The target is a bacterial PEP-CTERM sorting domain-containing protein. Its site consists mostly of loops, rich in glycine and other small residues, beside strands that carry acidic side chains.

Target sequence: MRSFKQALMVGIALTALAAGGAQAASYSVSVITGLSGGSGFDTLSTPPAFSGSTASASFTYNGSLSFNNSAPQNNPSNPPGDLNSSFGFSAANVSAYSGSGTVTYQGTQVANFGTLAGFLSSSGSVAGYGYGSWYNISLGNLAAGTSLTITHDDGISLYRNGTRVAGGVSGPTSVVTDTFNNLAAGTYTLYYSRQNGTPSVLQVAVPEPASLALFGAGLLGLGYVRRRRTDKAA

Starting minibinder, 80 residues: MEYELEYKNGKARLLKDGEVIMAFQGEELPIKIEKFKKIVKKLKPNSPGSKQYRIALKNFEKGLKTGKDIPKKKFKPKDA

The two are predicted to dock like this:
Amino acid sequence: MRSFKQALMVGIALTALAAGGAQAASYSVSVITGLSGGSGFDTLSTPPAFSGSTASASFTYNGSLSFNNSAPQNNPSNPPGDLNSSFGFSAANVSAYSGSGTVTYQGTQVANFGTLAGFLSSSGSVAGYGYGSWYNISLGNLAAGTSLTITHDDGISLYRNGTRVAGGVSGPTSVVTDTFNNLAAGTYTLYYSRQNGTPSVLQVAVPEPASLALFGAGLLGLGYVRRRRTDKAA
Amino acid sequence: MEYELEYKNGKARLLKDGEVIMAFQGEELPIKIEKFKKIVKKLKPNSPGSKQYRIALKNFEKGLKTGKDIPKKKFKPKDA
């Protein structure tokens, strides 16, 4: 009976801390989608030179930065494409949407950002690096000592206060993982690209704050002390 | 600007001034190199970026074919 109540109390406390952290899971995002000229591009703070008309949008993303689309490149319902809805955007996790523009690739309109529904039905990239998307994602203020672990396909770049942080892979990739350790305090922006169809991946993980780790270690230590007292009494 | 090629432990990397700008690895490695080859074939001769990509492709194909690590190589493209 006591272990059930303690597990419930720990579960409630961890849920409350996670809920507090969920307030930081709101990101300002802007995206530019267009023809890339066939060679792909580096994902830097300056948008790449697209080789034609573009579609662009800005919005608030509400959720974890956890995107992964491994669907087949040629979707019969919207070929060819790596759809924004399949990547992980939805009407439920996107708010304050503002967008415009269309892109035609090889005779087919593959993007129409005039509405959120259009954006969600638009392709973010196509195999072969001829059509892709460049993202600007505001991570907000990060405390000194923060580590970021980013799994991505294609490229990323991280910027602190407008200056590039060394590391990551800015151009074409397979699925790779990069870690930025012991970051300085500052305002961070993540740039990301989808430029070769699926798989397209962006997964950003931040180790739990030291206070949560210390809290969890304290709970484990308390359980250990209780078990030892019980054993000795036996 | 200075480029570096790295093919080590089945991981293909191209660096520009010490920063990694291309990276292929894992089960996707052969497919990514093949797609890269198709793209390099479409680049205009002597266009910006074409020389370092042709050099990188040759290095990656050698690593894939042999299955062996290739010594790091630094270079500056003549007309990059």

The binder's third strand makes backbone hydrogen bonds along target residues S170 to S174, and its first helix places K32 in a salt bridge with target D153. All structures and binding effects here are inferred by computation, not measured. Each trial mutates the best design so far, called the reference.

## Trial 1: A23L, Q25M

The mutations are A to L at position 23 and Q to M at position 25. Binder A23 rests on target V169 and pairs with the backbone of P172 and S174. Binder Q25, in the following loop, touches target S174 and V176.

The change seems to hurt predicted binding badly and is dropped. No reliable pose emerges. Leucine may be too large for the paired strand, but the two effects cannot be separated.

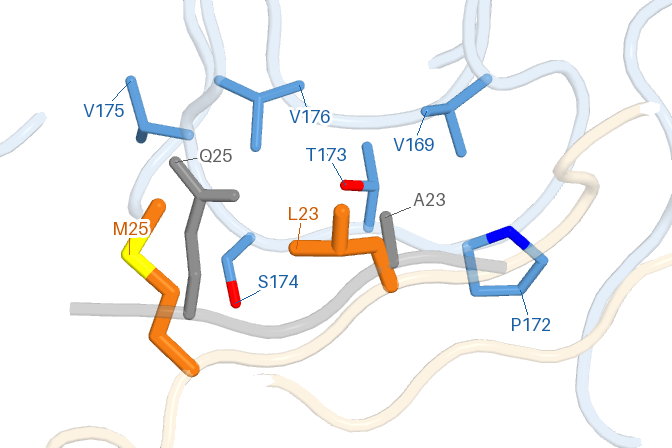
A23L and Q25M near target V169, S174 and V176, with old side chains gray, new ones orange and target residues blue. Each close-up shows one of several predicted models, with close polar atoms joined by dashes; the discussion ignores those that don't recur across predictions.

## Trial 2: A23S, F24W, E28D

This trial changes A to S at position 23, F to W at position 24 and E to D at position 28. Next to A23 on the binder strand, F24 lies against target P172 and T173. The binder's helical E28 sits near target D153.

Computed for this set: much weaker binding. The variant has no dependable placement and is discarded. Tryptophan's bulk or serine's polarity could disturb the strand.

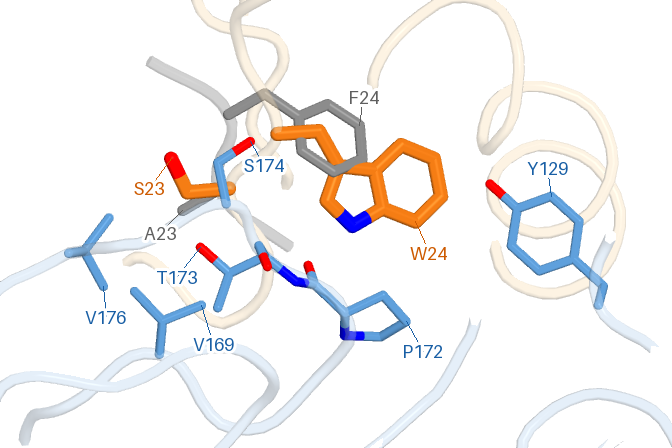
A23S and F24W beside target V169, P172 and T173.

## Trial 3: M22D, K35R

Consider M to D at position 22 and K to R at position 35. Binder M22 leans on target P172, while K35, on the first helix, grazes target Q73 and N196.

Relative to the reference, predicted affinity is sharply lowered, and the pair is dropped. The pose is uncertain. Aspartate may suit the nonpolar proline ring poorly, though neither mutation is isolated.

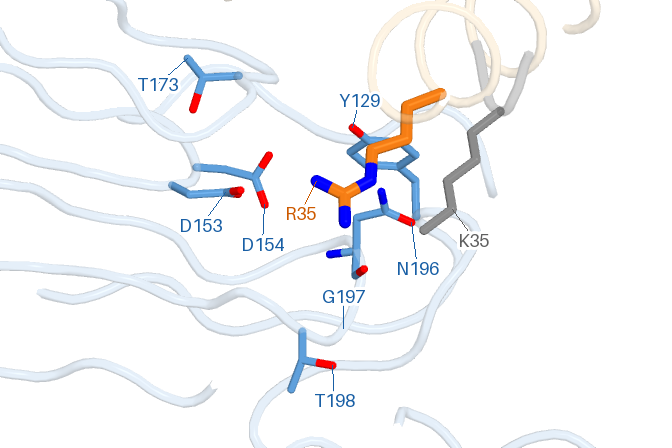
K35R, overlaid on the reference pose, near target D153, N196 and T198.

## Trial 4: V20K, M22V, A23L

Three strand residues change: V to K at position 20, M to V at position 22 and A to L at position 23. The originals cover target V169 and P172.

The combination seems very harmful to predicted binding and is not kept. It yields no trustworthy pose. Leucine 23, shared with trial 1, is a plausible cause.

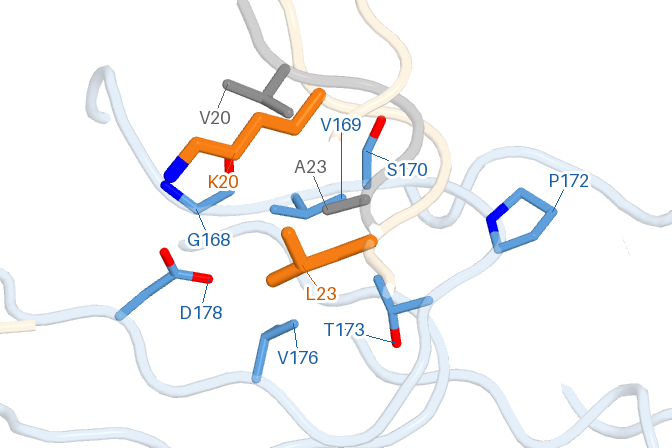
A23L and V20K, overlaid on the reference pose, near target V169, P172 and D178.

## Trial 5: A23E

The only mutation is A to E at position 23, where alanine's methyl group meets target V169.

Computed for this mutation: weaker binding, so alanine stays. The complex is not placed with confidence. A long, charged side chain probably fits poorly where the backbones run close together.

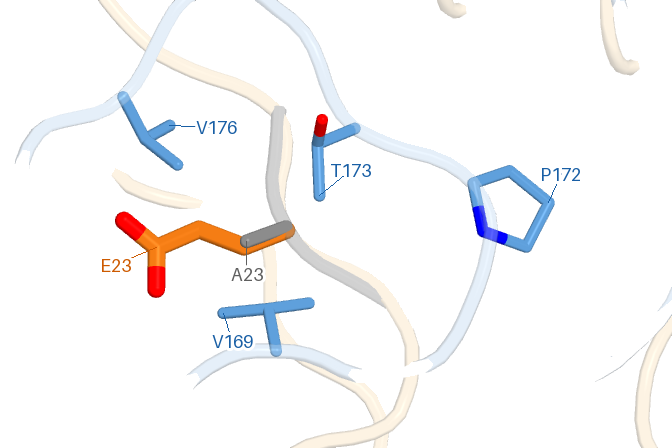
A23E among target V169, P172, T173 and V176.

## Trial 6: I21Y, F24L, E28T

Consider I to Y at position 21, F to L at position 24 and E to T at position 28. Binder I21 pairs with the backbone of target G171. Binder F24 covers target P172 and T173, and binder E28 touches target S174 and P199.

Modelled affinity falls far below that of the reference, which stands. No clear pose remains. Losing the aromatic ring at 24 is one possible reason.

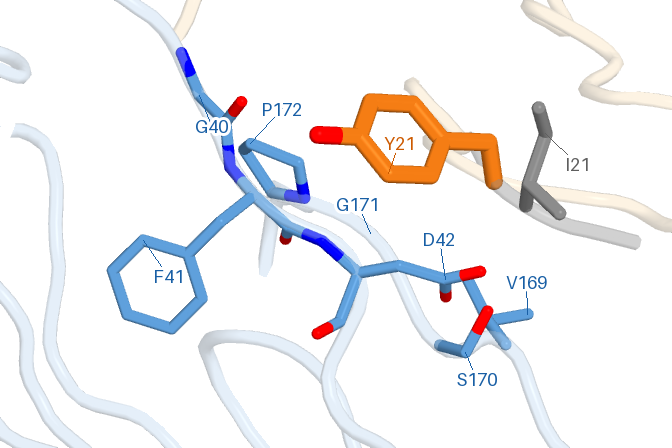
I21Y near target F41, G171 and P172.

## Trial 7: F24E

The mutation F to E at position 24 removes the ring lying on target P172 and T173.

This change seems to hurt greatly in the model, so phenylalanine stays. There is no reliable pose. Aromatic rings stack well on proline, and a carboxylate likely cannot replace that packing.

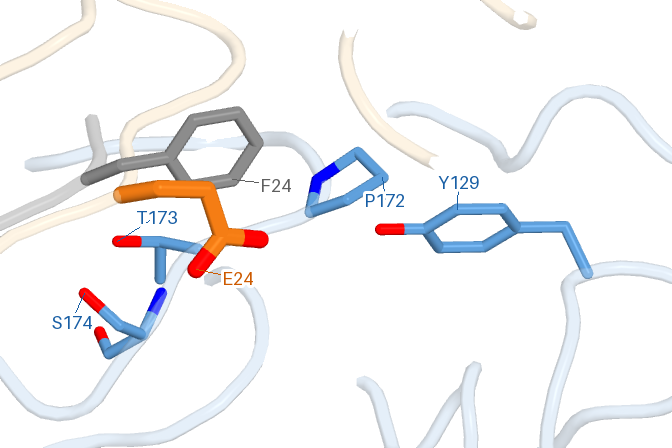
F24E beside target Y129, P172 and T173.

## Trial 8: E28Q

The mutation is E to Q at position 28. The glutamate touches target S174 and P199, close to the like charge of D153.

Computed for this swap: essentially unaltered binding, and the reference stands. Glutamine keeps the contact with target S174 and hydrogen-bonds to the V175 backbone. Any relief of repulsion may be small, or offset by losing P199.

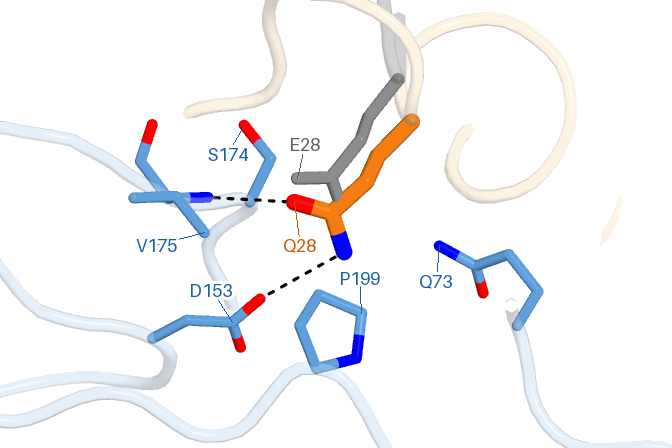
E28Q near target D153, S174, V175 and P199.

## Trial 9: E34F, K35R

Consider E to F at position 34 and K to R at position 35, both on the first helix. Binder E34 has no steady target contact, and K35 only brushes target Q73 and N196.

Predicted affinity is raised, and this variant becomes the reference. Binder R35 hydrogen-bonds to the backbone of target N196, while F34 finds no lasting partner. Arginine's reach and extra donors offer the simpler explanation, but F34 could contribute indirectly.

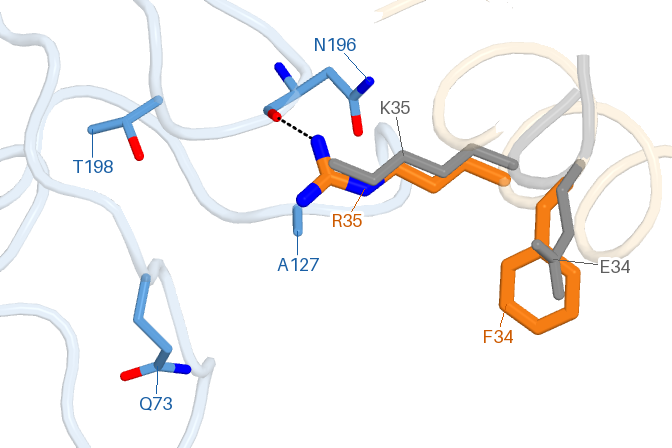
K35R and E34F with target Q73, N196 and T198.

## Trial 10: R35E

The mutation R to E at position 35 reverses the charge of the residue bonded to target N196.

The change seems to hurt predicted binding, so arginine stays. Glutamate rests on target Y129 instead. Binder K32 loses its salt bridge to target D153 and its hydrogen bond to T173, although binder F24 and E28 gain contacts. Glutamate's side chain cannot donate to a backbone carbonyl, which may let the helix shift.

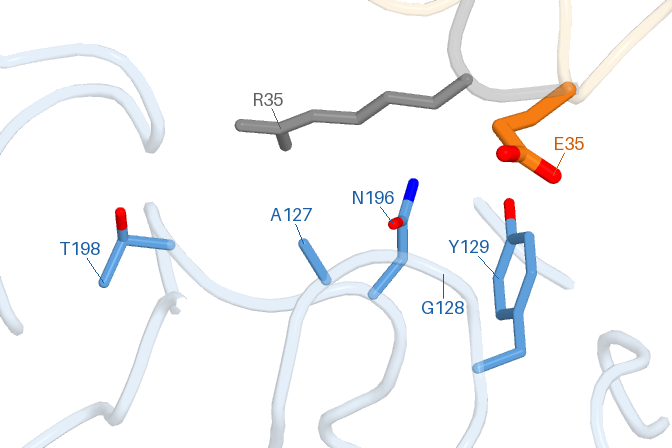
R35E near target Y129, N196 and T198.

## Trial 11: V20K

The mutation is V to K at position 20. Valine lies on target V169 and pairs with the S170 backbone.

Computed for this mutation: much tighter binding, making it the new reference. Lysine keeps both contacts. Binder E19 engages target A166 and G167, and binder K32 adds a salt bridge to target D154. Lysine's hydrocarbon stem probably preserves the packing while its charge complements nearby target D178. The loss in trial 4 therefore likely lies with the other mutations.

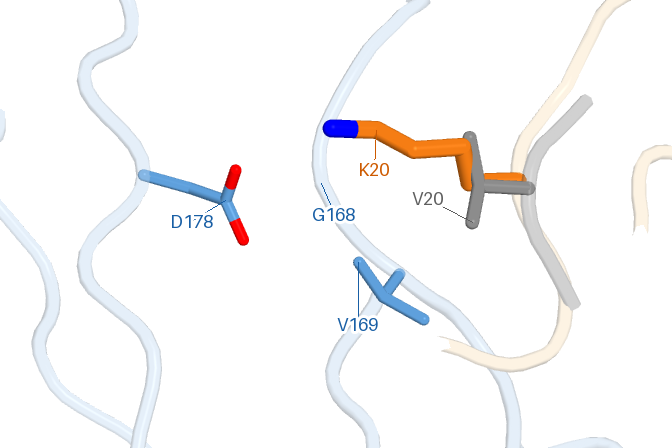
V20K beside target G168, V169 and D178.

## Trial 12: M22V, A23L, I39L

Consider M to V at position 22, A to L at position 23 and I to L at position 39. The two strand residues contact target P172 and V169. Binder I39, on the first helix, now only skims target G38.

Expected affinity is greatly lowered, and the set is discarded. As with every variant carrying leucine 23, no convincing pose forms, again suggesting crowding.

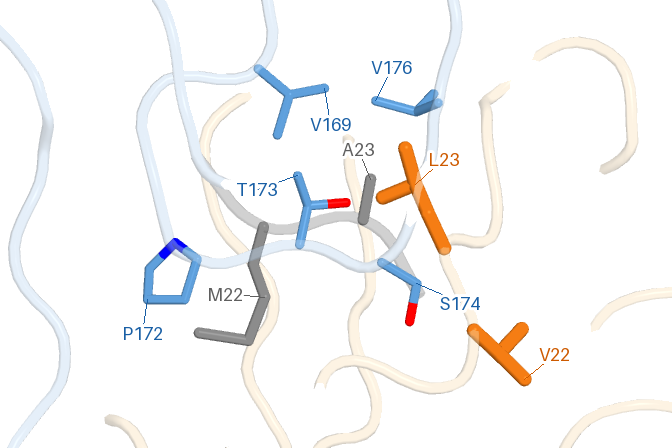
A23L and M22V near target V169, P172 and V176.

## Trial 13: F24H, L43Q

The mutations are F to H at position 24 and L to Q at position 43. Binder F24 sits on target P172 and T173, and the binder's loop residue L43 lightly touches target S39.

The pair seems to weaken modelled binding severely and is dropped. The pose is unresolved. Histidine is aromatic but smaller and more polar, so it may cover the proline poorly; glutamine could also contribute.

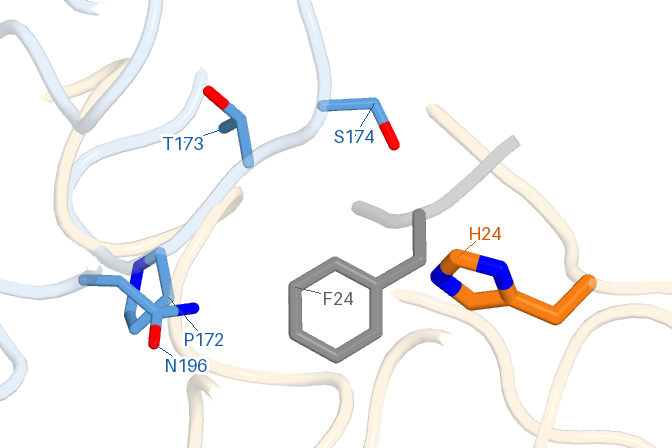
F24H, overlaid on the reference pose, near target P172, T173 and S174.

## Trial 14: M22V, I39L, G49I

This trial changes M to V at position 22, I to L at position 39 and G to I at position 49. Binder M22 rests on target P172, binder I39 grazes target G38, and G49, on the binder's second helix, has no steady contact.

Computed for these three: tighter binding, and all enter the reference. Binder L39 nestles against target G37, F41 and Y129, while binder V22 and I49 make only glancing contacts. Binder K42 gains a hydrogen bond to the target G128 backbone, and binder K32 loses its bridge to target D154.

Leucine's shape may suit the aromatic patch, though its effect is not isolated. With V22 and L39 tolerated here, L23 looks more likely to explain trial 12.

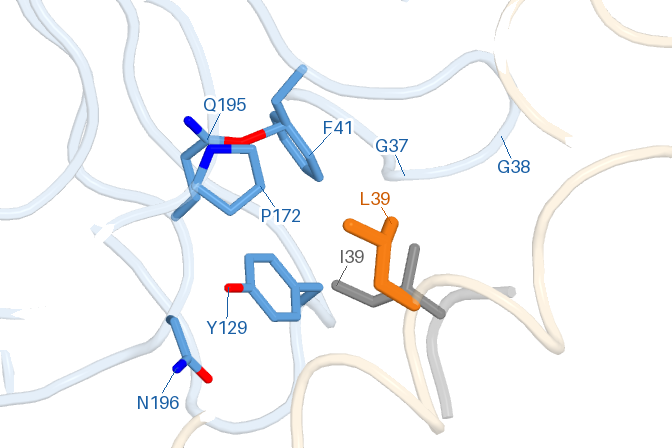
I39L among target G37, F41 and Y129.

## Trial 15: F24I, K42R

Consider F to I at position 24 and K to R at position 42. Binder F24 spans target P172 to S174, and binder K42 hydrogen-bonds to the backbone of target G128 and Y129.

Predicted affinity is lowered, so the reference holds. Isoleucine barely reaches target S174. Arginine keeps the bond to target G128 and lies against Y129 and G130. Binder K32 loses its bridge to target D153, and binder L39 trades target F41 for P172. Lost ring packing is the likelier cause, given the other replacements at 24.

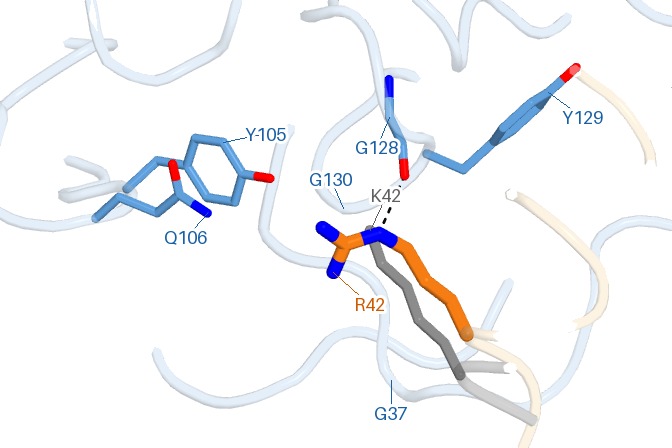
K42R beside target G128, Y129 and G130.

## Trial 16: K44Q

The mutation is K to Q at position 44, a loop residue without steady target contact.

The change seems to do little to predicted binding and is not kept. Glutamine touches target G38 and pairs with its backbone, while binder L43 loses its contact there. One contact may simply replace another, and new packing of binder K42 on target Y129 brings no evident net gain.

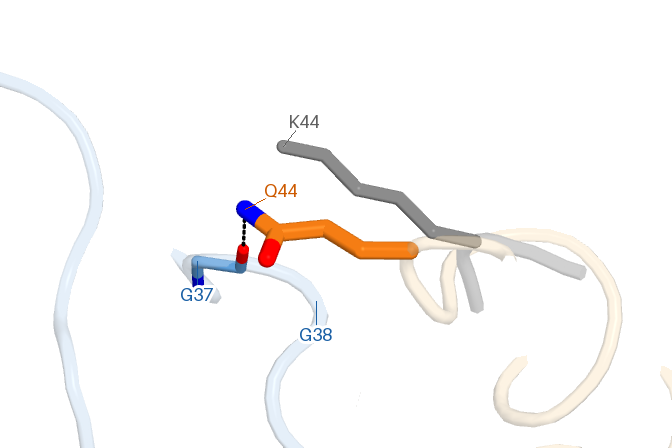
K44Q near target G37 and G38.

## The resulting design

The best design comes from trial 14 and is predicted to bind far better than the start. It carries V20K, M22V, E34F, K35R, I39L and G49I.

Final sequence: MEYELEYKNGKARLLKDGEKIVAFQGEELPIKIFRFKKLVKKLKPNSPISKQYRIALKNFEKGLKTGKDIPKKKFKPKDA

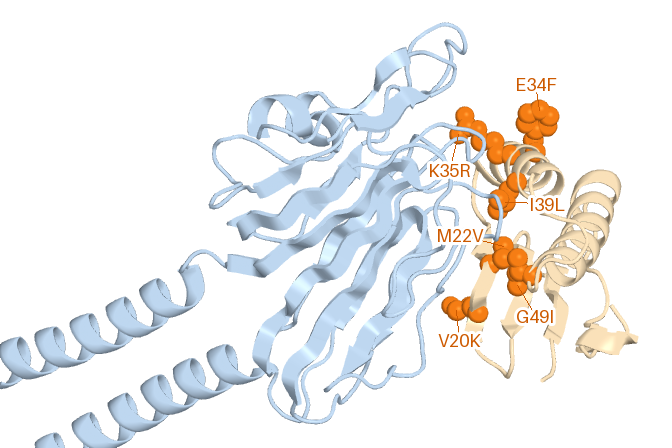
The final complex, with the target pale blue, the binder pale orange and side chains that differ from the start as orange spheres.

The predictions favor a binder strand paired with the backbone of target S170 to S174. Along it they prefer lysine at 20, which in the final model lies on target V169 and bridges to D178, a small alanine at 23, and phenylalanine at 24 over target P172.

On the first helix, the favored design has positive hydrogen-bond donors: K32 toward target D153, R35 toward the backbone of target N196 and T198, and K42 toward that of target G128 and Y129. A nonpolar leucine at 39 meets target F41 and Y129, though its individual benefit is untested, as is that of the mutations at 22, 34 and 49.

The predictions argue against glutamate at binder positions 23, 24 or 35, against enlarging A23, and against replacing F24.